The target is a DUF4251 domain-containing protein from Flavobacteriales, possibly a single domain of it: MKFYITILLVTCAIFFSKLQAQQKDLSQEMLVKFQISDGTFNGVDITPTLIEQNAYLVIYQTIGSKTLYMANFWNKNNTQSYGKIYAMEKEHIVASDENYEADLFHFQWSYSNTYDTKKGTAKVELLKVYKPQGVYFKMTIIPEDLDVLVYRGFMEGSLDLTIYDRKN

The starting binder is a nanobody (VHH): QVQLVESGGGLVQPGGSLRLSCAASRSLSDFDIVGWYRQAPGKERESVASHLKTGSTNYADSVKGRFTISRDNAKNTVYLQMNSLKPEDTAVYYCTTTSLRSYRSSWGQGTQVTVSS

Predicted starting complex, target first:
């Protein structure tokens, strides 16, 4: 008992672990991470930029809340866009000769940018595809003030809210 | 913010050439994508050419082989060299910059290109 408390205090170096990472770890739970393999902006391939920036997305919850949030990180520049997910609808797609089994999510995203303090909204379509090799995604983001972004890649974690709800 | 000012538009005969310029009020290296869009009367705005920060260029099929996008980082200027112009190239041409991490693009006021005899 005493050594677990001491380990937590020792691993939380006062000035850098206290500021951001520990506060987020204790108050937030990452549900899914989207590893981006490629993407487009208005049909133009932006994959080199996404890879250079080590860009990715997460969906997370705050502890004690059912509210979902999404964040888009740009790790090379240490910047992010983050905010509330709302109006989520889910449709299940049964496997066929033409389609893999999939879940289609539609939601709205209300975000704030850390680098310029501006806010915006976007419509989001998330296709979660169940392939033999793993779970893949296609995310289409249509911001209010920008042409369409499309990201593709693979998912780490689960975005099956029914499964999460049962375990919680 | 960035201010974008286009110039170099005008009236030209079919088969002619124009070079459009777009002066940016800050470094082009601050943006992930710089490019040109155009809008003809009664039509939706369309992408013409884009230049990614990483060096890649992209063109609409209708202009490929005739138009060339380039940039001069020292002058914070984007160019569109337009050769073998056709009447269907008549439009207002807009310079744009895009920051992907902002989910925003910035636009110039546009410059008119008219291709007619």
């Amino acid at each position: 008992m005493k050594f677990y408390i001491t380990i937590l205090l020792v691993t939380c170096a006062i000035f850098f672990s206290k500021l951001q990472a520990q506060q987020k770890d204790l108050s937030q739970e990452m549900l899914v991470k989207f590893q981006i393999s490629d993407g487009t902006f208005n049909g133009v391939d932006i994959t080199p930029t996404l890879i250079e920036q080590n860009a990715y997305l997460v969906i997370y919850q705050t502890i004690g809340s059912k509210t979902l949030y999404m964040a888009n990180f740009w790790n090379k520049n240490n910047t992010q866009s983050y905010g509330k997910i709302y109006a989520m609808e889910k449709e299940h797609i049964v496997a066929s000769d033409e389609n893999y089994e999939a879940d289609l999510f539609h939601f709205q995203w209300s975000y704030s940018n850390t680098y310029d303090t501006k806010k915006g909204t976007a419509k989001v379509e998330l296709l979660k595809v169940y392939k033999p090799q793993g779970v893949y995604f296609k995310m289409t983001i249509i911001p209010e003030d920008l042409d369409v972004l499309v990201y593709r890649g693979f998912m780490e974690g689960s975005l099956d809210l029914t499964i999460y709800d049962r375990k919680n | 913010q960035v201010q974008l000012v286009e110039s170099g538009g005008g009236l030209v005969q079919p088969g002619g050439s124009l070079r459009l310029s777009c002066a940016a009020s800050r470094s082009l290296s601050d943006f992930d994508i710089v490019g040109w869009y155009r809008q003809a009367p009664g039509k939706e705005r369309e992408s013409v050419a884009s230049h990614l920060k990483t060096g890649s260029t992209n063109y609409a099929d209708s202009v490929k082989g005739r138009f060339t996008i380039s940039r001069d980082n020292a002058k914070n200027t984007v160019y569109l060299q337009m050769n073998s112009l056709k009447p269907e190239d008549t439009a207002v041409y807009y310079c744009t910059t895009t920051s992907l991490r902002s989910y925003r693009s910035s636009w110039g006021q546009g410059t008119q290109v008219t291709v007619s005899s």

Residues are numbered sequentially along each chain, not by an antibody scheme. All structures and binding outcomes here come from computation, and none is measured.

The site spans target strands (F41, N72, W74, T79, S81, W109, Y111, P143, L149), helical residues (P48, T49, E52, N77) and loops (N42, V44, D45, I46, Y115, D147). Initially, the binder's I33 (CDR1), T98 and L100 (CDR3) rest on target F41, while R101, S102 and Y103 extend the CDR3 contacts across the site. Binder N58 (CDR2) touches target V44, and framework Y37 hydrogen-bonds to target D147.

## Mutant 1

L52->N in CDR2, with T98->L and S102->D in CDR3, underperforms the starting design in silico by a wide margin. Originally, binder L52 grazes target V44, D45 and I46, T98 lies against target F41, and S102 against target Y115. The mutant cannot be placed reliably, so no single substitution can be blamed.

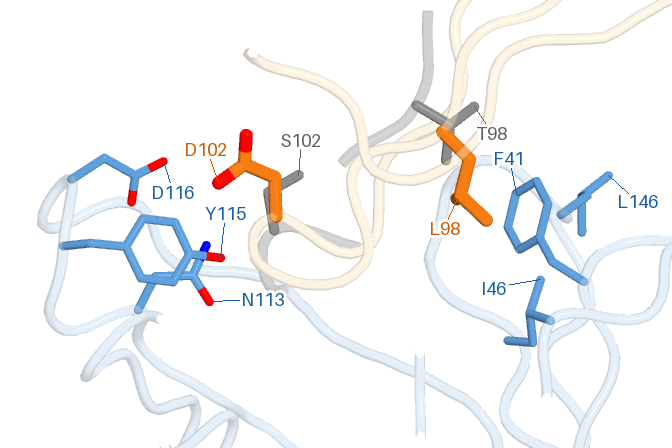
S102->D and T98->L near target F41 and Y115, with old side chains gray, new ones orange and target residues blue. These views use one predicted model apiece and draw its polar contacts as dashes; a bond that most other predictions lack is treated as absent in the text.

## Mutant 2

With I33->K in CDR1, predicted binding is weaker. The isoleucine packs against target F41, whereas the lysine mutant has no trustworthy pose. A charge is probably poorly accommodated beside this hydrophobic surface.

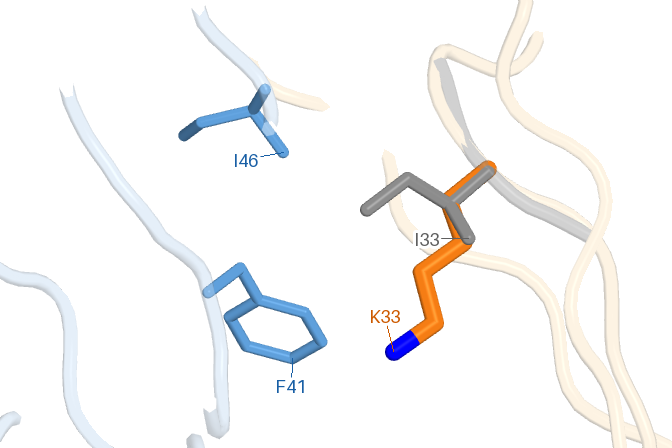
I33->K, overlaid on the earlier design's pose, with target F41 and I46.

## Mutant 3

S99->N in CDR3 outperforms the starting design in silico. Serine hardly reaches target Y115, but asparagine both packs against it and forms a hydrogen bond, plausibly because its amide extends farther. This mutant becomes the best design so far.

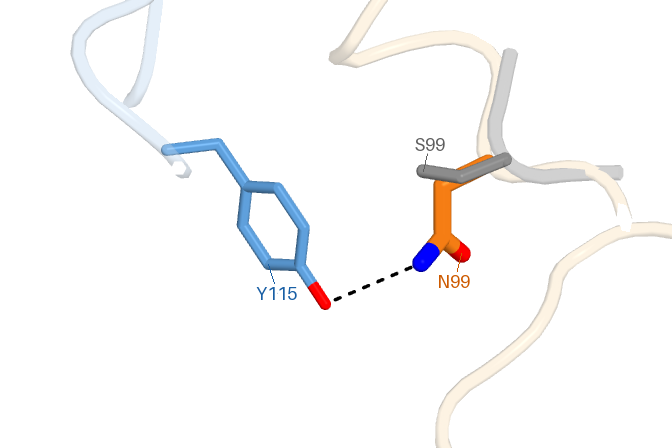
S99->N beside target Y115.

## Mutant 4

T98->I in CDR3 gives weaker predicted binding than the best design so far. Both side chains contact target F41, but binder N99 loses its hydrogen bond and packing with target Y115. The bulkier residue may displace the neighboring loop. The substitution is not kept.

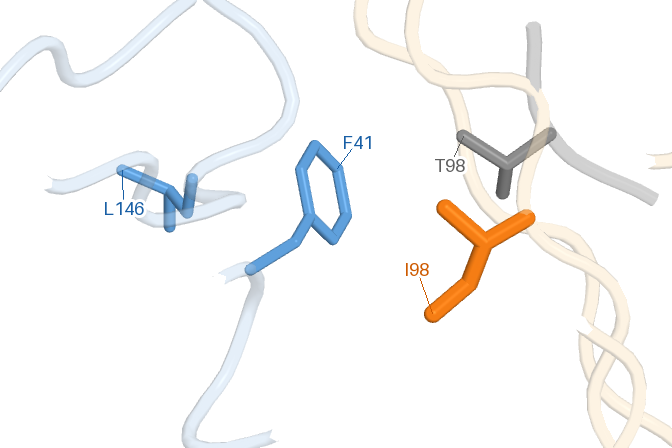
T98->I with target F41 and L146.

## Mutant 5

After Y103->L in CDR3, predicted binding is much weaker. Tyrosine fills a pocket formed by target N72, S81, W109, Y111, I141, P143 and L149, and hydrogen-bonds to N72. Leucine retains only P143 and L149 and picks up F41, while binder N99 loses target Y115. A smaller, nonpolar side chain appears unable to satisfy the pocket.

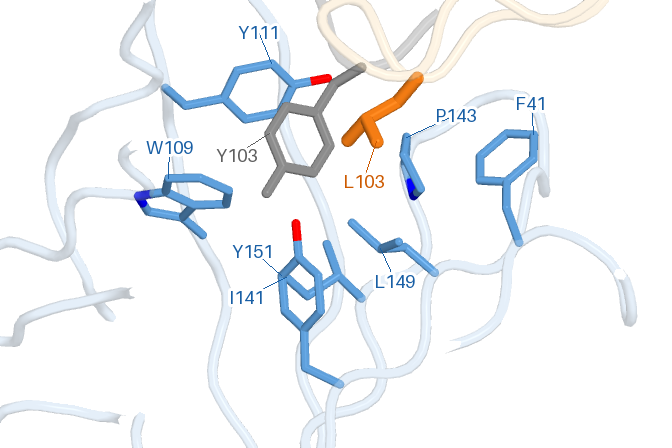
Y103->L among target F41, W109, Y111, P143 and L149.

## Mutant 6

Y103->F also falls far below the best design so far in silico. The ring keeps target Y111, P143 and L149, but loses the hydrogen bond to N72 and the packing with N72, S81, W109 and I141. Binder N99 again leaves target Y115. Since only a hydroxyl is removed, that group probably helps seat the ring.

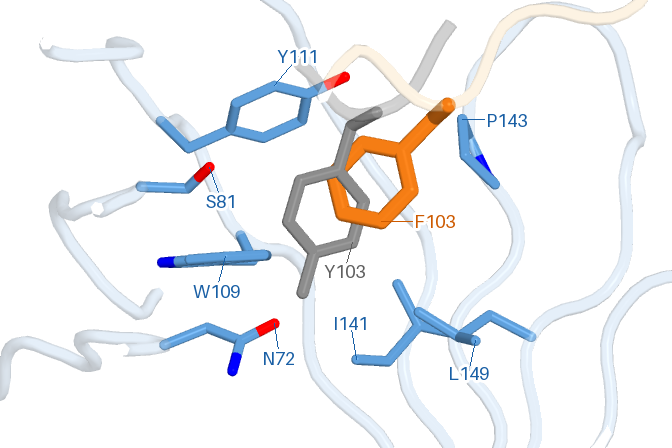
Y103->F with target N72, S81, W109 and Y111.

## Mutant 7

Together, I33->V in CDR1 and T98->I in CDR3 give stronger predicted binding, and both are carried forward. Binder position 33 withdraws from target F41 and only brushes V44 and I46, while I98 stays on F41. Binder Y37 gains a hydrogen bond to the target N42 backbone, and binder Y37 and S50 replace N58 against target V44. Binder N99 keeps its hydrogen bond to target Y115, though not its packing.

Since T98->I alone underperforms in silico, the smaller valine may make room for the isoleucine. I33->V is not tested alone.

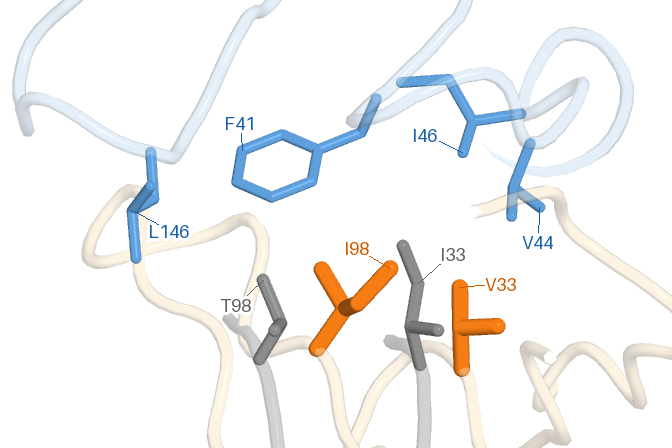
T98->I and I33->V with target F41, V44 and I46.

## Mutant 8

The combination of L52->Y in CDR2 with S102->D and Y103->F in CDR3 underperforms heavily in silico. Binder position 52 trades target P48 for packing and a backbone hydrogen bond with target D45, and D102 settles against target Y115. Binder F103 loses the hydrogen bonds to target N72 and S81 and shifts toward F41, W74 and Y115. The result is consistent with Y103->F alone, although the other substitutions may contribute. None is kept.

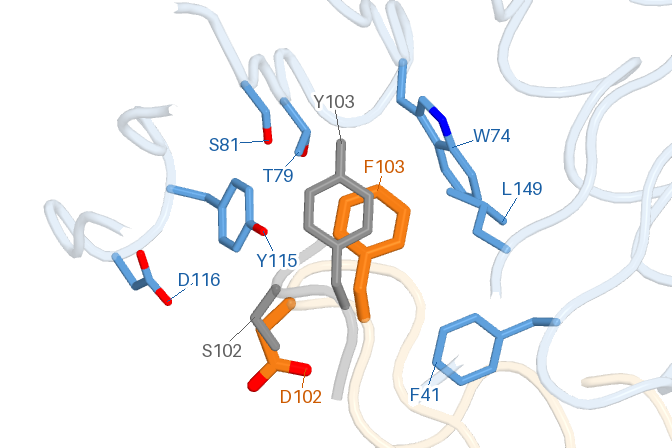
Y103->F and S102->D with target F41, W74, S81 and Y115.

## Mutant 9

Predicted binding is stronger with T54->V in CDR2. Threonine contacts target T49 and E52, and valine keeps both while adding P48. The two side chains have similar shapes, so replacing a hydroxyl with a methyl probably suits the nonpolar proline ring. This becomes the best design so far.

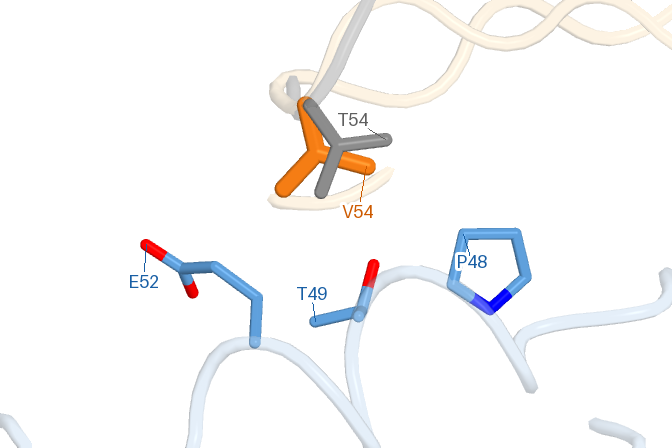
T54->V against target P48, T49 and E52.

## Mutant 10

Y103->Q in CDR3 makes predicted binding far weaker. Glutamine keeps only target L149, giving up the hydrogen bonds to N72 and S81 and the other pocket contacts. New backbone hydrogen bonds from binder R101 and S102 to target Y115 do not compensate. Polarity without a ring appears insufficient here.

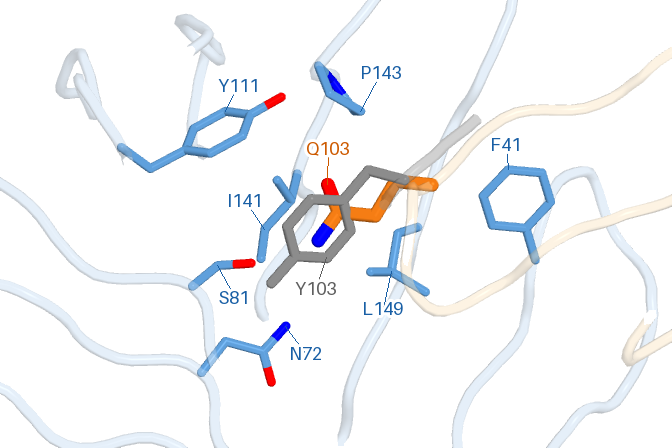
Y103->Q with target N72, S81, Y111 and L149.

## Mutant 11

D32->Q in CDR1, paired with V54->A in CDR2, underperforms in silico. Binder D32 scarcely meets target W74, whereas Q32 packs against target T49. Binder A54 keeps target P48 but loses T49 and E52. Reduced coverage of the helix is a plausible cause, although the two substitutions are not separated. Neither is retained.

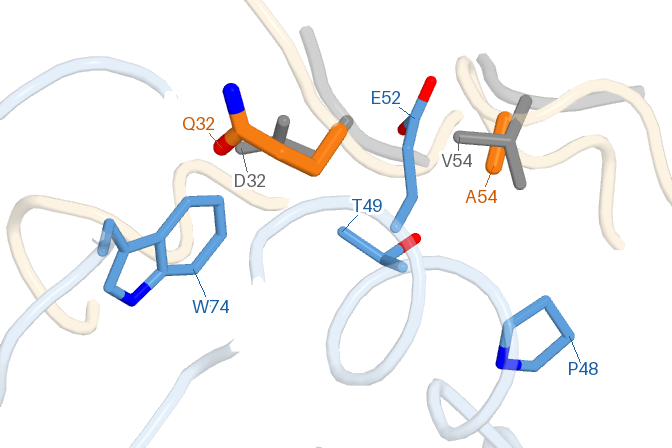
V54->A and D32->Q with target P48, T49, E52 and W74.

## Mutant 12

For T57->I in CDR2 with the CDR3 reversion I98->T, predicted binding is much weaker. Binder position 57 makes no persistent contact in either form, and position 98 still touches target F41. However, binder Y37 returns from target N42 to D147, and binder L52 loses target P48. This partial return to the starting arrangement suggests that I98 supports the newer one, though T57->I may also contribute.

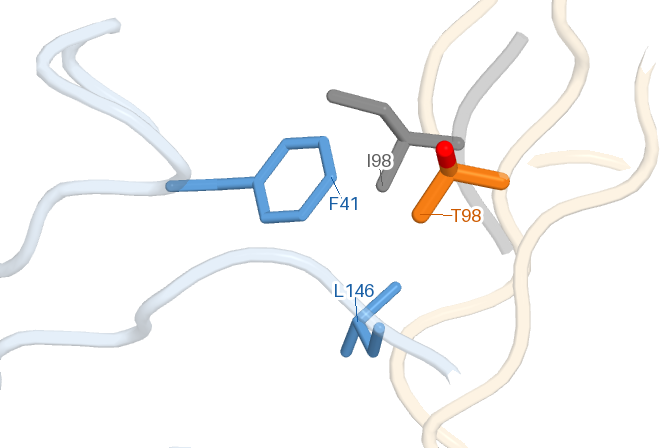
I98->T with target F41 and L146.

## Mutant 13

L100->V and Y103->W, both in CDR3, together underperform the best design so far in silico. The shorter V100 keeps target I46, T49 and W74 but loses F41. Binder W103 packs broadly in the pocket, yet lacks tyrosine's hydrogen bonds to target N72 and S81. Binder N99 also loses its bond to target Y115. Either substitution could account for the decline.

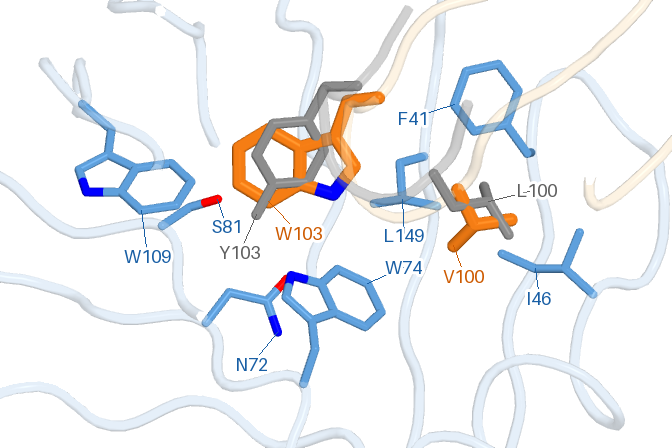
Y103->W and L100->V with target F41, N72, W74 and S81.

## Mutant 14

Combining T57->I in CDR2 with R101->Q and R104->K in CDR3 yields stronger predicted binding, and all three are carried forward. Binder R101 packs against target W74, T79 and Y115. Glutamine keeps W74 and Y115 and hydrogen-bonds to target N77 and T79, which suit its compact amide. Binder I57 has no stable contact, and K104, like the arginine before it, only skims the target near F41 and D147.

The contacts point to Q101, but no mutant isolates it. The presence of I57 here also makes I98->T the likelier cause of mutant 12's decline.

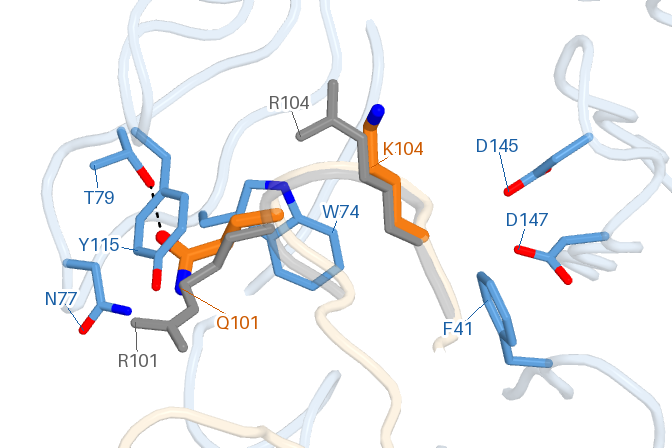
R101->Q and R104->K with target W74, N77, T79, Y115 and D147.

## Mutant 15

S50->P in CDR2 leaves predicted binding essentially unchanged. Both residues pack against target V44. Binder V33 gains contact with V44, while binder S56 loses target P48 and N58 loses its hydrogen bond to the target D45 backbone. These changes may offset one another, and serine is retained.

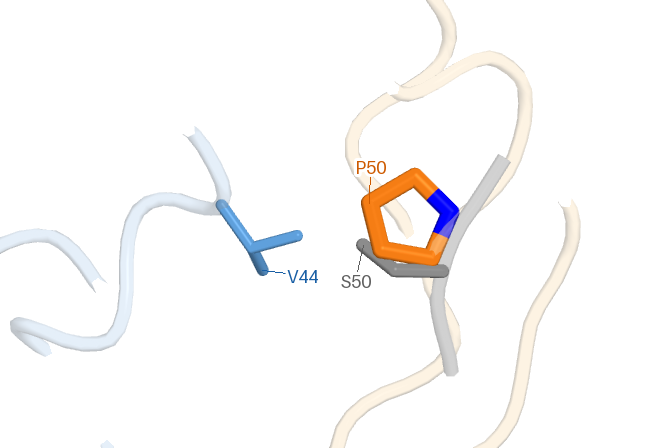
S50->P beside target V44.

## The final design

Mutant 14 is the best design overall: QVQLVESGGGLVQPGGSLRLSCAASRSLSDFDVVGWYRQAPGKERESVASHLKVGSINYADSVKGRFTISRDNAKNTVYLQMNSLKPEDTAVYYCTTINLQSYKSSWGQGTQVTVSS

It carries I33->V, T54->V, T57->I, T98->I, S99->N, R101->Q and R104->K. Its modelled interface is confident, and its predicted binding is far stronger than the starting design's.

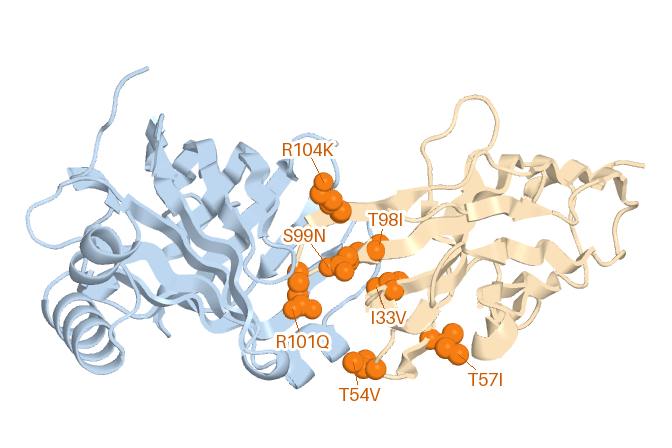
The final complex, with the target pale blue, the binder pale orange and side chains that differ from the start as orange spheres.

## What the target wants

The predictions most clearly favor tyrosine at binder position 103, with its ring among target W109, Y111, P143 and L149 and its hydroxyl near N72. Leucine, phenylalanine and glutamine each give much weaker predicted binding, probably because the pocket needs both features.

They also favor hydrophobic cover for target F41 from binder I98 and L100, provided I98 is paired with valine at position 33. Amides suit the neighboring polar groups, with binder N99 bonding to target Y115 and, on less direct evidence, Q101 to target N77 and T79. In CDR2, valine at position 54 is favored against target P48, T49 and E52. Binder Y37 and N58 complete the modelled interface through hydrogen bonds to the target backbone at N42 and D45.

The predictions argue against replacing binder Y103, placing lysine at position 33, or combining isoleucines at 33 and 98. Shortening binder V54 or L100 also looks unfavorable, although each is tested only alongside another substitution.